# A nanobody against a YdhR family protein from Brenneria

The target, a Brenneria YdhR family protein or one domain of it: MAYLLQVTYRPSARQLGSTRAETFQLAQKINKIDGLIAKIWMSDPQAGLRGGTYLFDDRAHAEAWRDEVMRARTEEGATDMQAHIFEVLDDFTALTWNTPRSWVK

The starting nanobody: QVKLEESGGGLVQAGGSLRLSCAASGRTFSLKVMGWFRQTPGKERELVAAIFLAEGIAHYADSVKGRFTISRDNAKSTVYLQMNSLKPEDTAVYYCAAQEDQWFFDYWGPGTQVTVSS

Predicted structure:
Amino acid sequence: MAYLLQVTYRPSARQLGSTRAETFQLAQKINKIDGLIAKIWMSDPQAGLRGGTYLFDDRAHAEAWRDEVMRARTEEGATDMQAHIFEVLDDFTALTWNTPRSWVK
Amino acid sequence: QVKLEESGGGLVQAGGSLRLSCAASGRTFSLKVMGWFRQTPGKERELVAAIFLAEGIAHYADSVKGRFTISRDNAKSTVYLQMNSLKPEDTAVYYCAAQEDQWFFDYWGPGTQVTVSS
């Protein structure tokens, strides 16, 4: 059974100033998190929001990362932090799973 | 491709005001965010203010809240930084920067010097 962690926040000025190189290194670290299946990187600049949606192989891994990401983004100055963990309905999700064309080589 | 050019920097007495302008040219319709960074010698660049061009929502560094105001004129593809109650610690090179539909400020101006004397 997969678990989804959804995180949103209002980014700080420091976070808005992150470079591609810094973000690439963060992405490589995130890709090594225990139990991580995928991360969807999310931004709504019109609403002033940033976030990530993470798919994990079990709830304990999702909870461990939730605690760390809440701490880290808050230390970086983010506000209005929201974090929610959902159980994934694996069969229905698999039936409706399509890869965006821009992600396919 | 987008080009950014700053203007309005200079020397000012503490307590004074300056207004910076940044004009964007080229493929400006793709821009989502514009902002101002500043850098002092020996320090990393820091974001001072950013504005989301469609909605006009602004973000500010804590050190400038209440003193600086960012605004935009979408018809001119221009953003402004009104800097009031200037302090010597505001002395820096100020850079305009812009984001397209991405997470990153990929476009940068050459920078303009702001010097605040006591």

The site combined target strand residues, including Trp41, Ser43 and Arg50, with a helix-and-loop stretch from Pro11 to Thr23 and a helical patch at Pro45 and Gln46. Every structure and binding effect we will discuss was computed, not measured.

Numbering runs sequentially along each chain, without an antibody scheme. Substituted residues belong to the binder, and the partners they touch belong to the target. Each candidate was built on the running best, initially the starting nanobody, and its substitutions carried forward only if it took that place.

## The CDR3 aromatics and neighbouring loops

We began with Trp103Tyr + Phe105Pro. Trp103 lay against Trp41, Met42, Ser43 and Arg50, while Phe105 grazed Leu16. Scored against the target, the variant showed a predicted loss in affinity. Tyr103 gave up Met42, Pro105 made no lasting contact, and binder Asp106 lost its salt bridge to Arg20. The smaller ring or the rigid proline could have been responsible.

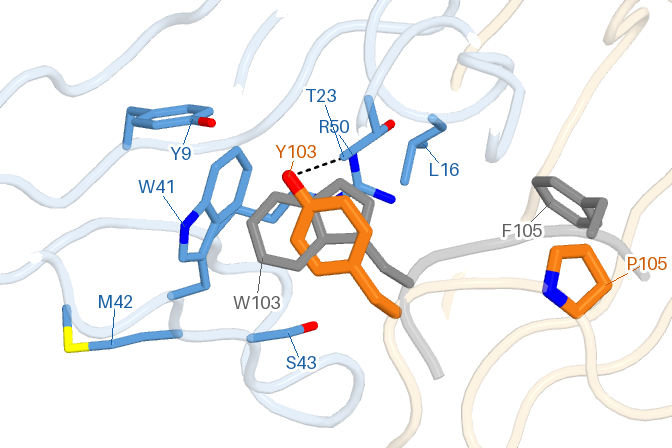
Trp103Tyr + Phe105Pro near Leu16, Trp41, Met42 and Arg50, with old side chains gray, new ones orange and target residues blue. Dashes in these pictures mark polar contacts in a single prediction; the text goes by what most predictions agree on, which may be fewer bonds.

Consider next Phe104Ser + Phe105Pro, where Phe104 rested on Thr19, Arg20 and Thr23 and Phe105 brushed Leu16. Predicted affinity was sharply lowered. No reliable binding position emerged, perhaps because two adjacent rings had gone at once.

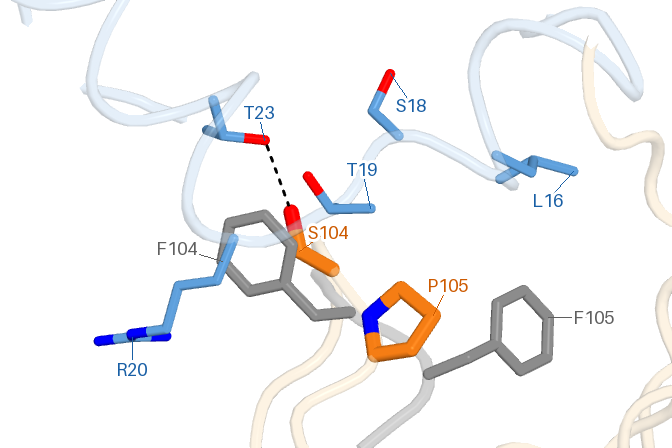
Phe104Ser + Phe105Pro near Leu16, Thr19, Arg20 and Thr23.

Val33Asp changed a CDR1 residue with no lasting target contact. The running best remained the better predicted binder. Asp33 just reached Pro45, and binder His59 lost Leu16. A carboxylate beside a nonpolar ring may have shed water without gaining a partner.

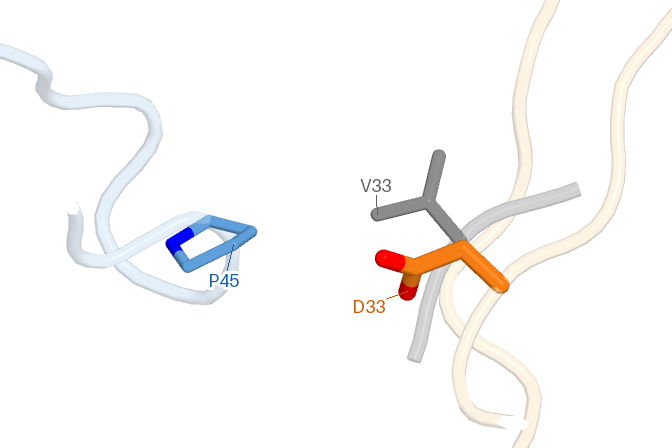
Val33Asp beside Pro45.

In Ala54Asp + Phe104Tyr, the alanine had no regular partner and the phenylalanine covered Thr19, Arg20 and Thr23. This candidate was predicted to bind more loosely. Its placement was uncertain, so contacts could not explain the result.

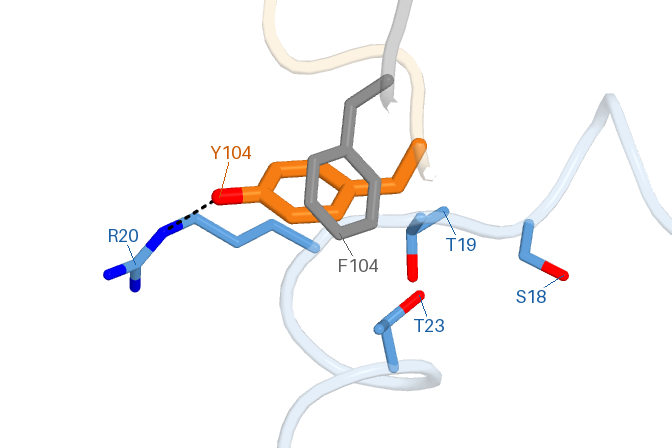
Phe104Tyr with Ser18, Thr19, Arg20 and Thr23.

Then came Ala50Trp + Glu55His + Phe105Tyr. Binder Ala50 and Phe105 skimmed Leu16, and Glu55 leaned on Gln46. The variant looked like a worse binder in the prediction. Trp50 met Leu16 and His55 hydrogen-bonded to Gln46, but the nanobody shifted and its His59 left Leu16. The added bulk may have displaced it.

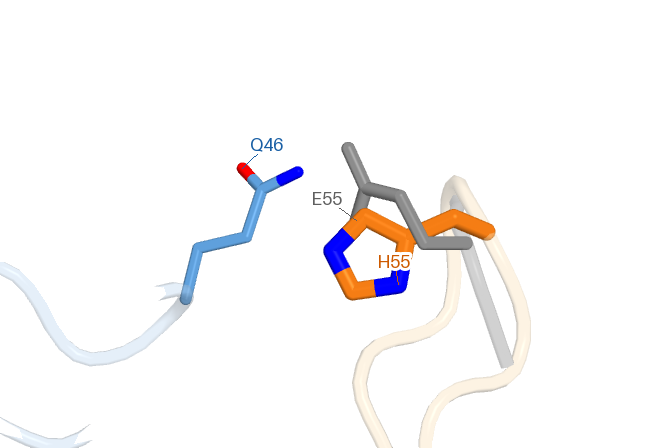
Glu55His beside Gln46, with the old binder laid onto the new pose.

## The target strands and the Pro45 patch

Asp101Asn + Gln102Gly altered two CDR3 residues that had no sustained contact. The computed outcome was a gain, and this became the running best. The backbone of Asn101 now hydrogen-bonded to Ser43, and that of Gly102 to Arg50, although binder Trp103 eased off Met42 and Ser43. Removing a charge and a side chain plausibly let the loop approach the strands.

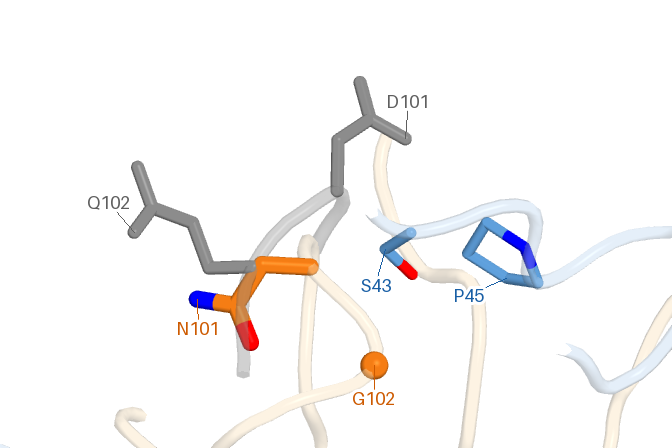
Asp101Asn + Gln102Gly near Ser43 and Pro45, with the old binder laid onto the new pose.

Phe52Gly + Gln99Asp + Asp106Asn involved three contacting residues. Phe52 touched Leu16, Pro45 and Gly48, Gln99 hydrogen-bonded to the Leu16 backbone, and Asp106 paired with Arg20. The variant showed a large predicted loss in affinity. None of the replacements held a contact, so nonpolar burial, a hydrogen bond and a salt bridge vanished together, with no way to apportion the cost.

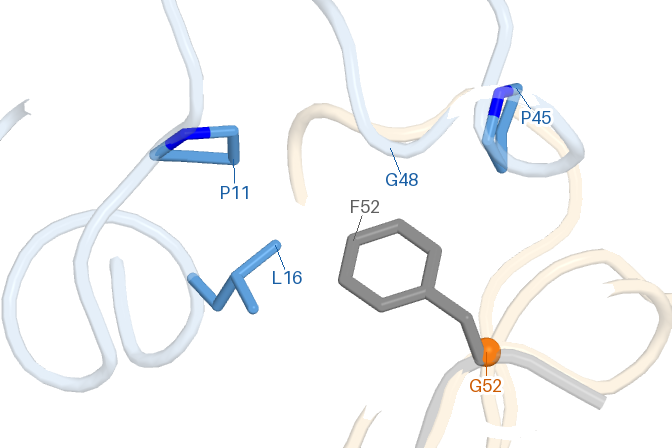
Phe52Gly with Pro11, Leu16, Pro45 and Gly48.

Take Glu55Ala, at the residue lying against Gln46. Relative to the running best, predicted affinity was raised, and the substitution was kept. Ala55 only brushed Pro45 and Gln46. The benefit probably came from removing a long, charged side chain that had no complementary charge to meet.

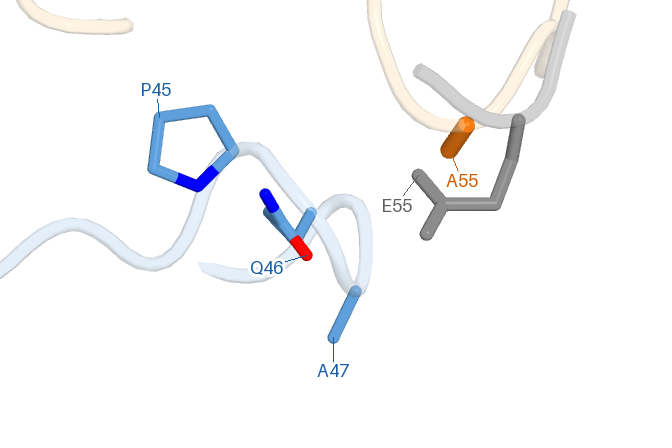
Glu55Ala beside Pro45, Gln46 and Ala47.

Phe52Glu + Phe104Tyr changed the ring on Leu16, Pro45 and Gly48 and the ring on Thr19, Arg20 and Thr23. The running best was still expected to bind better. Tyr104 kept those partners, but Glu52 only skimmed its own, and binder Asp106 lost Arg20. A charge on that nonpolar surface was the likelier cause, though it was not tested alone.

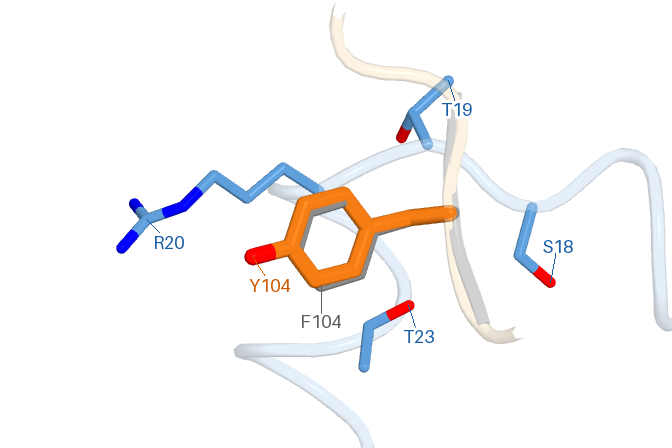
Phe104Tyr beside Ser18, Thr19, Arg20 and Thr23.

For Ala55Leu + Trp103Glu, the alanine grazed Pro45 and Gln46, while the tryptophan covered Trp41, Arg50 and Gly51 and hydrogen-bonded to the Met42 backbone. Predicted binding was far looser. Leu55 made only glancing contact, Glu103 managed just a backbone hydrogen bond to Arg50, and binder Glu44 came near the like charge of target Glu22. Glutamate presumably could not replace the broad indole surface, even beside an arginine.

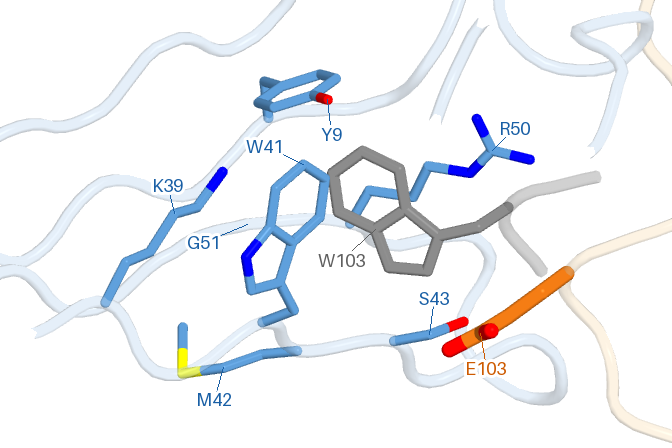
Trp103Glu among Trp41, Met42, Arg50 and Gly51.

## CDR1, CDR2 and the Arg20 side

Val33Asp + Met34Ala + Ala54Arg combined two positions lacking regular contacts with Ala54, which touched Gln46. This variant looked like a better binder in the model and became the running best. Arg54 lay against Pro45, binder Phe52 reached Ala13, and binder Ile57 reached Ser12 and Ala13, while some framework contacts faded. Asp33, unfavorable alone earlier, stayed off the target, as did Ala34. The trio may have reseated CDR2.

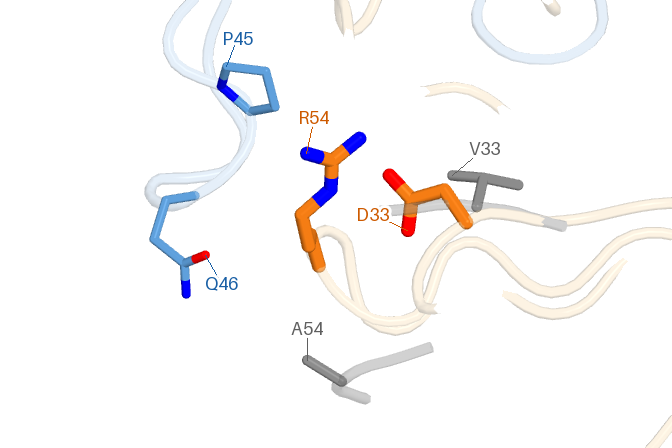
Ala54Arg + Val33Asp near Pro45 and Gln46, with the old binder laid onto the new pose.

In Ala58Thr + Asp106Glu, Ala58 had no lasting partner and Asp106 formed the salt bridge to Arg20. The predicted outcome was a gain, and both substitutions carried forward. Neither new residue held a contact, so the interface did not explain the gain, but the salt bridge was evidently dispensable here.

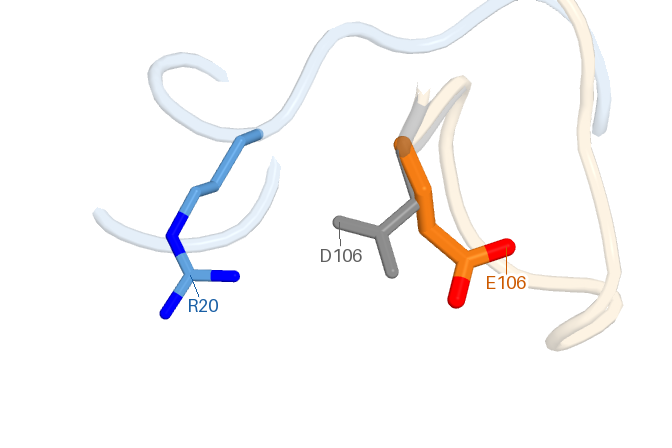
Asp106Glu with Arg20.

## The CDR3 tip and the CDR2 face

Gly102Asp + Trp103Ser + Phe104Ile replaced the glycine bonded to Arg50, the indole on Trp41, Arg50 and Gly51, and the ring spanning Ser18 to Arg20 and Thr23. The computed loss in affinity was large. No dependable complex emerged, as one might expect after adding a side chain at 102 and removing two aromatics.

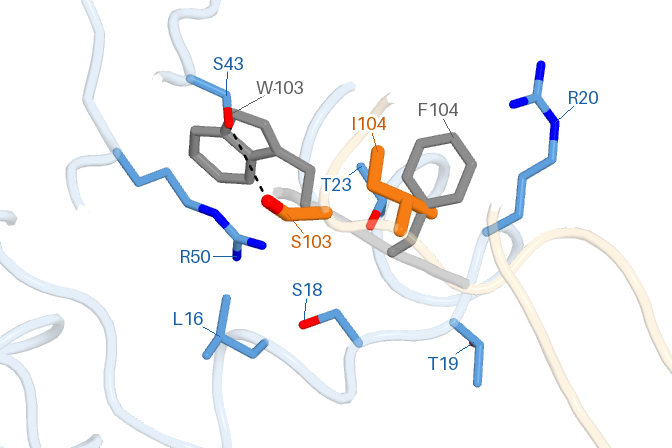
Trp103Ser + Phe104Ile near Thr19, Arg20, Thr23, Ser43 and Arg50.

Consider Arg54Leu + Ile57Arg, where Arg54 touched Pro45 and Gln46, and Ile57 touched Ser12 and Ala13. Predicted affinity fell steeply. Leu54 retained only Gln46, Arg57 sat near target Arg10, and binder Gln99 lost its hydrogen bond to Leu16. Repulsion between the arginines probably contributed.

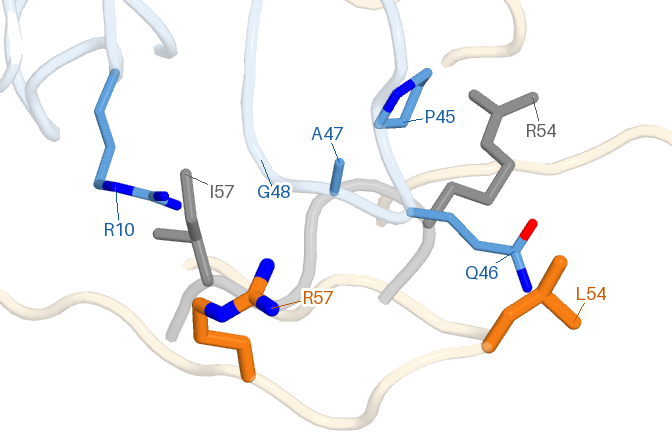
Ile57Arg + Arg54Leu near Arg10, Pro45 and Gln46, with the old binder laid onto the new pose.

Phe52Ser + Phe104Gln exchanged the ring on Ala13 and Leu16 and the ring over Ser18 to Arg20 and Thr23. The running best stayed far ahead as a predicted binder. Ser52 met Gln46, and Gln104 hydrogen-bonded to Thr23 and the Thr19 backbone, but the nanobody moved and its Ile57 and His59 left Ala13. Polar bonds apparently did not repay the lost aromatic surface.

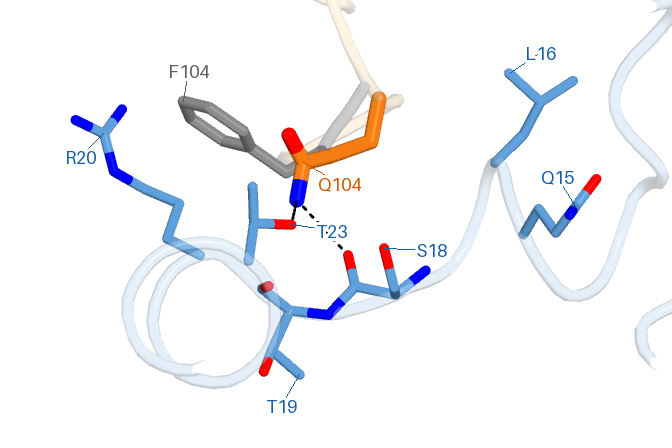
Phe104Gln with Leu16, Ser18, Thr19, Arg20 and Thr23.

With Phe52Glu + Arg54Leu + Phe104Tyr, the old contacts were, respectively, Ala13 and Leu16, Pro45 and Gln46, and the patch around Thr19. This candidate was predicted to bind much more loosely. Glu52 only brushed the Pro45 region, Leu54 kept Gln46 alone, and Tyr104 lost Ser18. The binder shifted and its Ile57 and His59 again left Ala13, suggesting that CDR2 had lost its nonpolar footing.

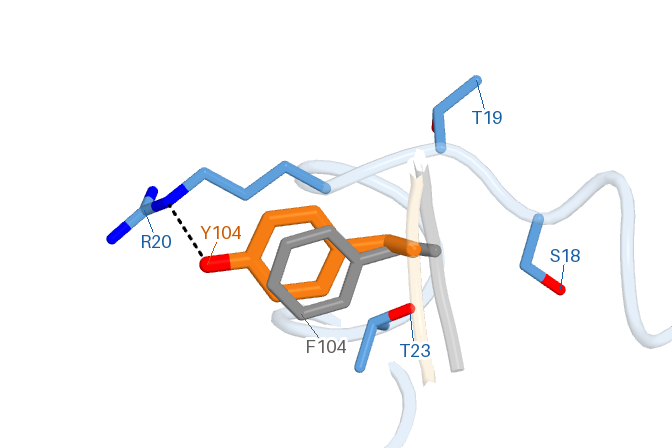
Phe104Tyr near Ser18, Thr19, Arg20 and Thr23.

Gly102Arg changed only the glycine whose backbone bonded to Arg50. The modelled variant looked like a far worse binder. Arg102 lay against Pro45 instead, and the hydrogen bonds from binder Asn101 to Ser43 and Trp103 to Met42 disappeared too. A side chain here seemed to hold the loop off the strands, consistent with the earlier gain when glycine replaced glutamine.

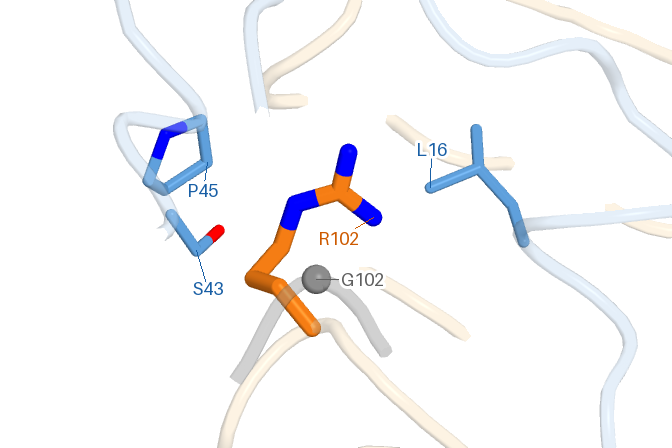
Gly102Arg with Leu16, Ser43 and Pro45.

Ala34Met + Asn101Asp restored two starting residues, where Ala34 had no regular partner and the Asn101 backbone bonded to Ser43. The predicted outcome was a large loss. No trustworthy placement emerged, although the starting nanobody had accommodated both residues. Their effect presumably depended on the intervening substitutions.

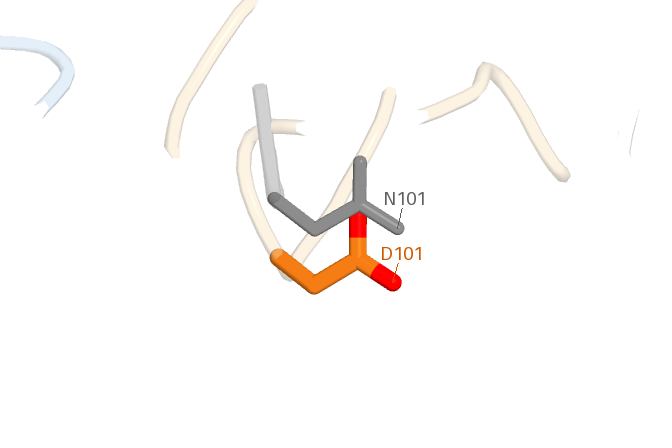
Asn101Asp, with no target residue close enough to be drawn.

In Arg54Ile + Gly102Val + Phe105His, Arg54 touched Pro45 and Gln46, Gly102 bonded to Arg50, and Phe105 lay on Gly17 with a backbone-to-backbone hydrogen bond to Ser18. The variant showed a severe predicted loss in affinity. Its position on the target was unresolved. Crowding by the branched valine was plausible, though the other substitutions could have contributed.

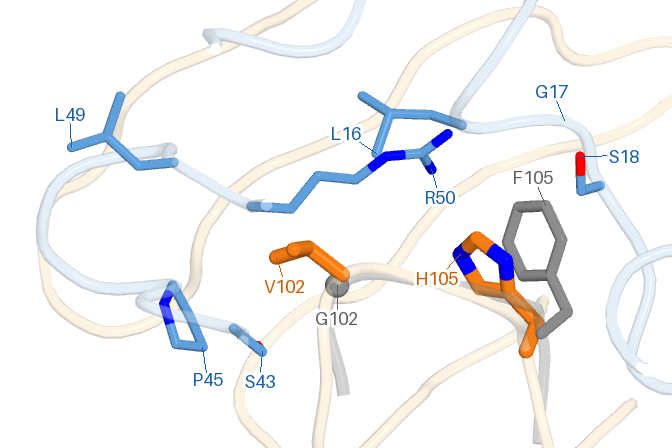
Gly102Val + Phe105His near Gly17, Ser18, Ser43 and Arg50.

## What the target wants

The overall best carried Val33Asp + Met34Ala + Ala54Arg + Glu55Ala + Ala58Thr + Asp101Asn + Gln102Gly + Asp106Glu. It was predicted to bind far better than the starting nanobody, with a confidently modelled interface.

Its sequence: QVKLEESGGGLVQAGGSLRLSCAASGRTFSLKDAGWFRQTPGKERELVAAIFLRAGITHYADSVKGRFTISRDNAKSTVYLQMNSLKPEDTAVYYCAAQENGWFFEYWGPGTQVTVSS

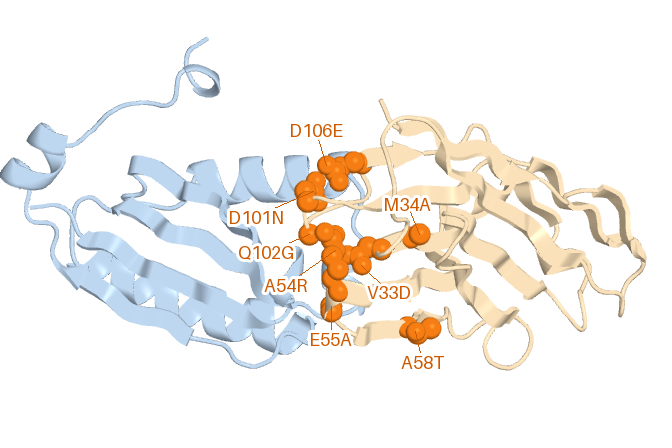
The final complex, with the target pale blue, the binder pale orange and side chains that differ from the start as orange spheres.

The predictions favored a CDR3 that brought its backbone close to the target, with neutral Asn101 bonding to Ser43 and Gly102 to Arg50. Three aromatics followed: Trp103 on Trp41, Arg50 and Gly51, Phe104 over Ser18 to Arg20 and Thr23, and Phe105 on Gly17. Binder Gln99 supplied a hydrogen bond to the Leu16 backbone, and framework Phe37 and Trp108 flanked Thr19.

In CDR2, they favored nonpolar Phe52 and Ile57 around target Ala13, supported by His59, with a long Arg54 along Pro45 and Gln46 and a small, uncharged residue at 55. A salt bridge to target Arg20 was optional.

They argued against a side chain at binder position 102, a positive charge at 57 near target Arg10, and small or polar replacements for the rings at 52, 103 and 104. Of those warnings, only the first rested on a substitution made alone.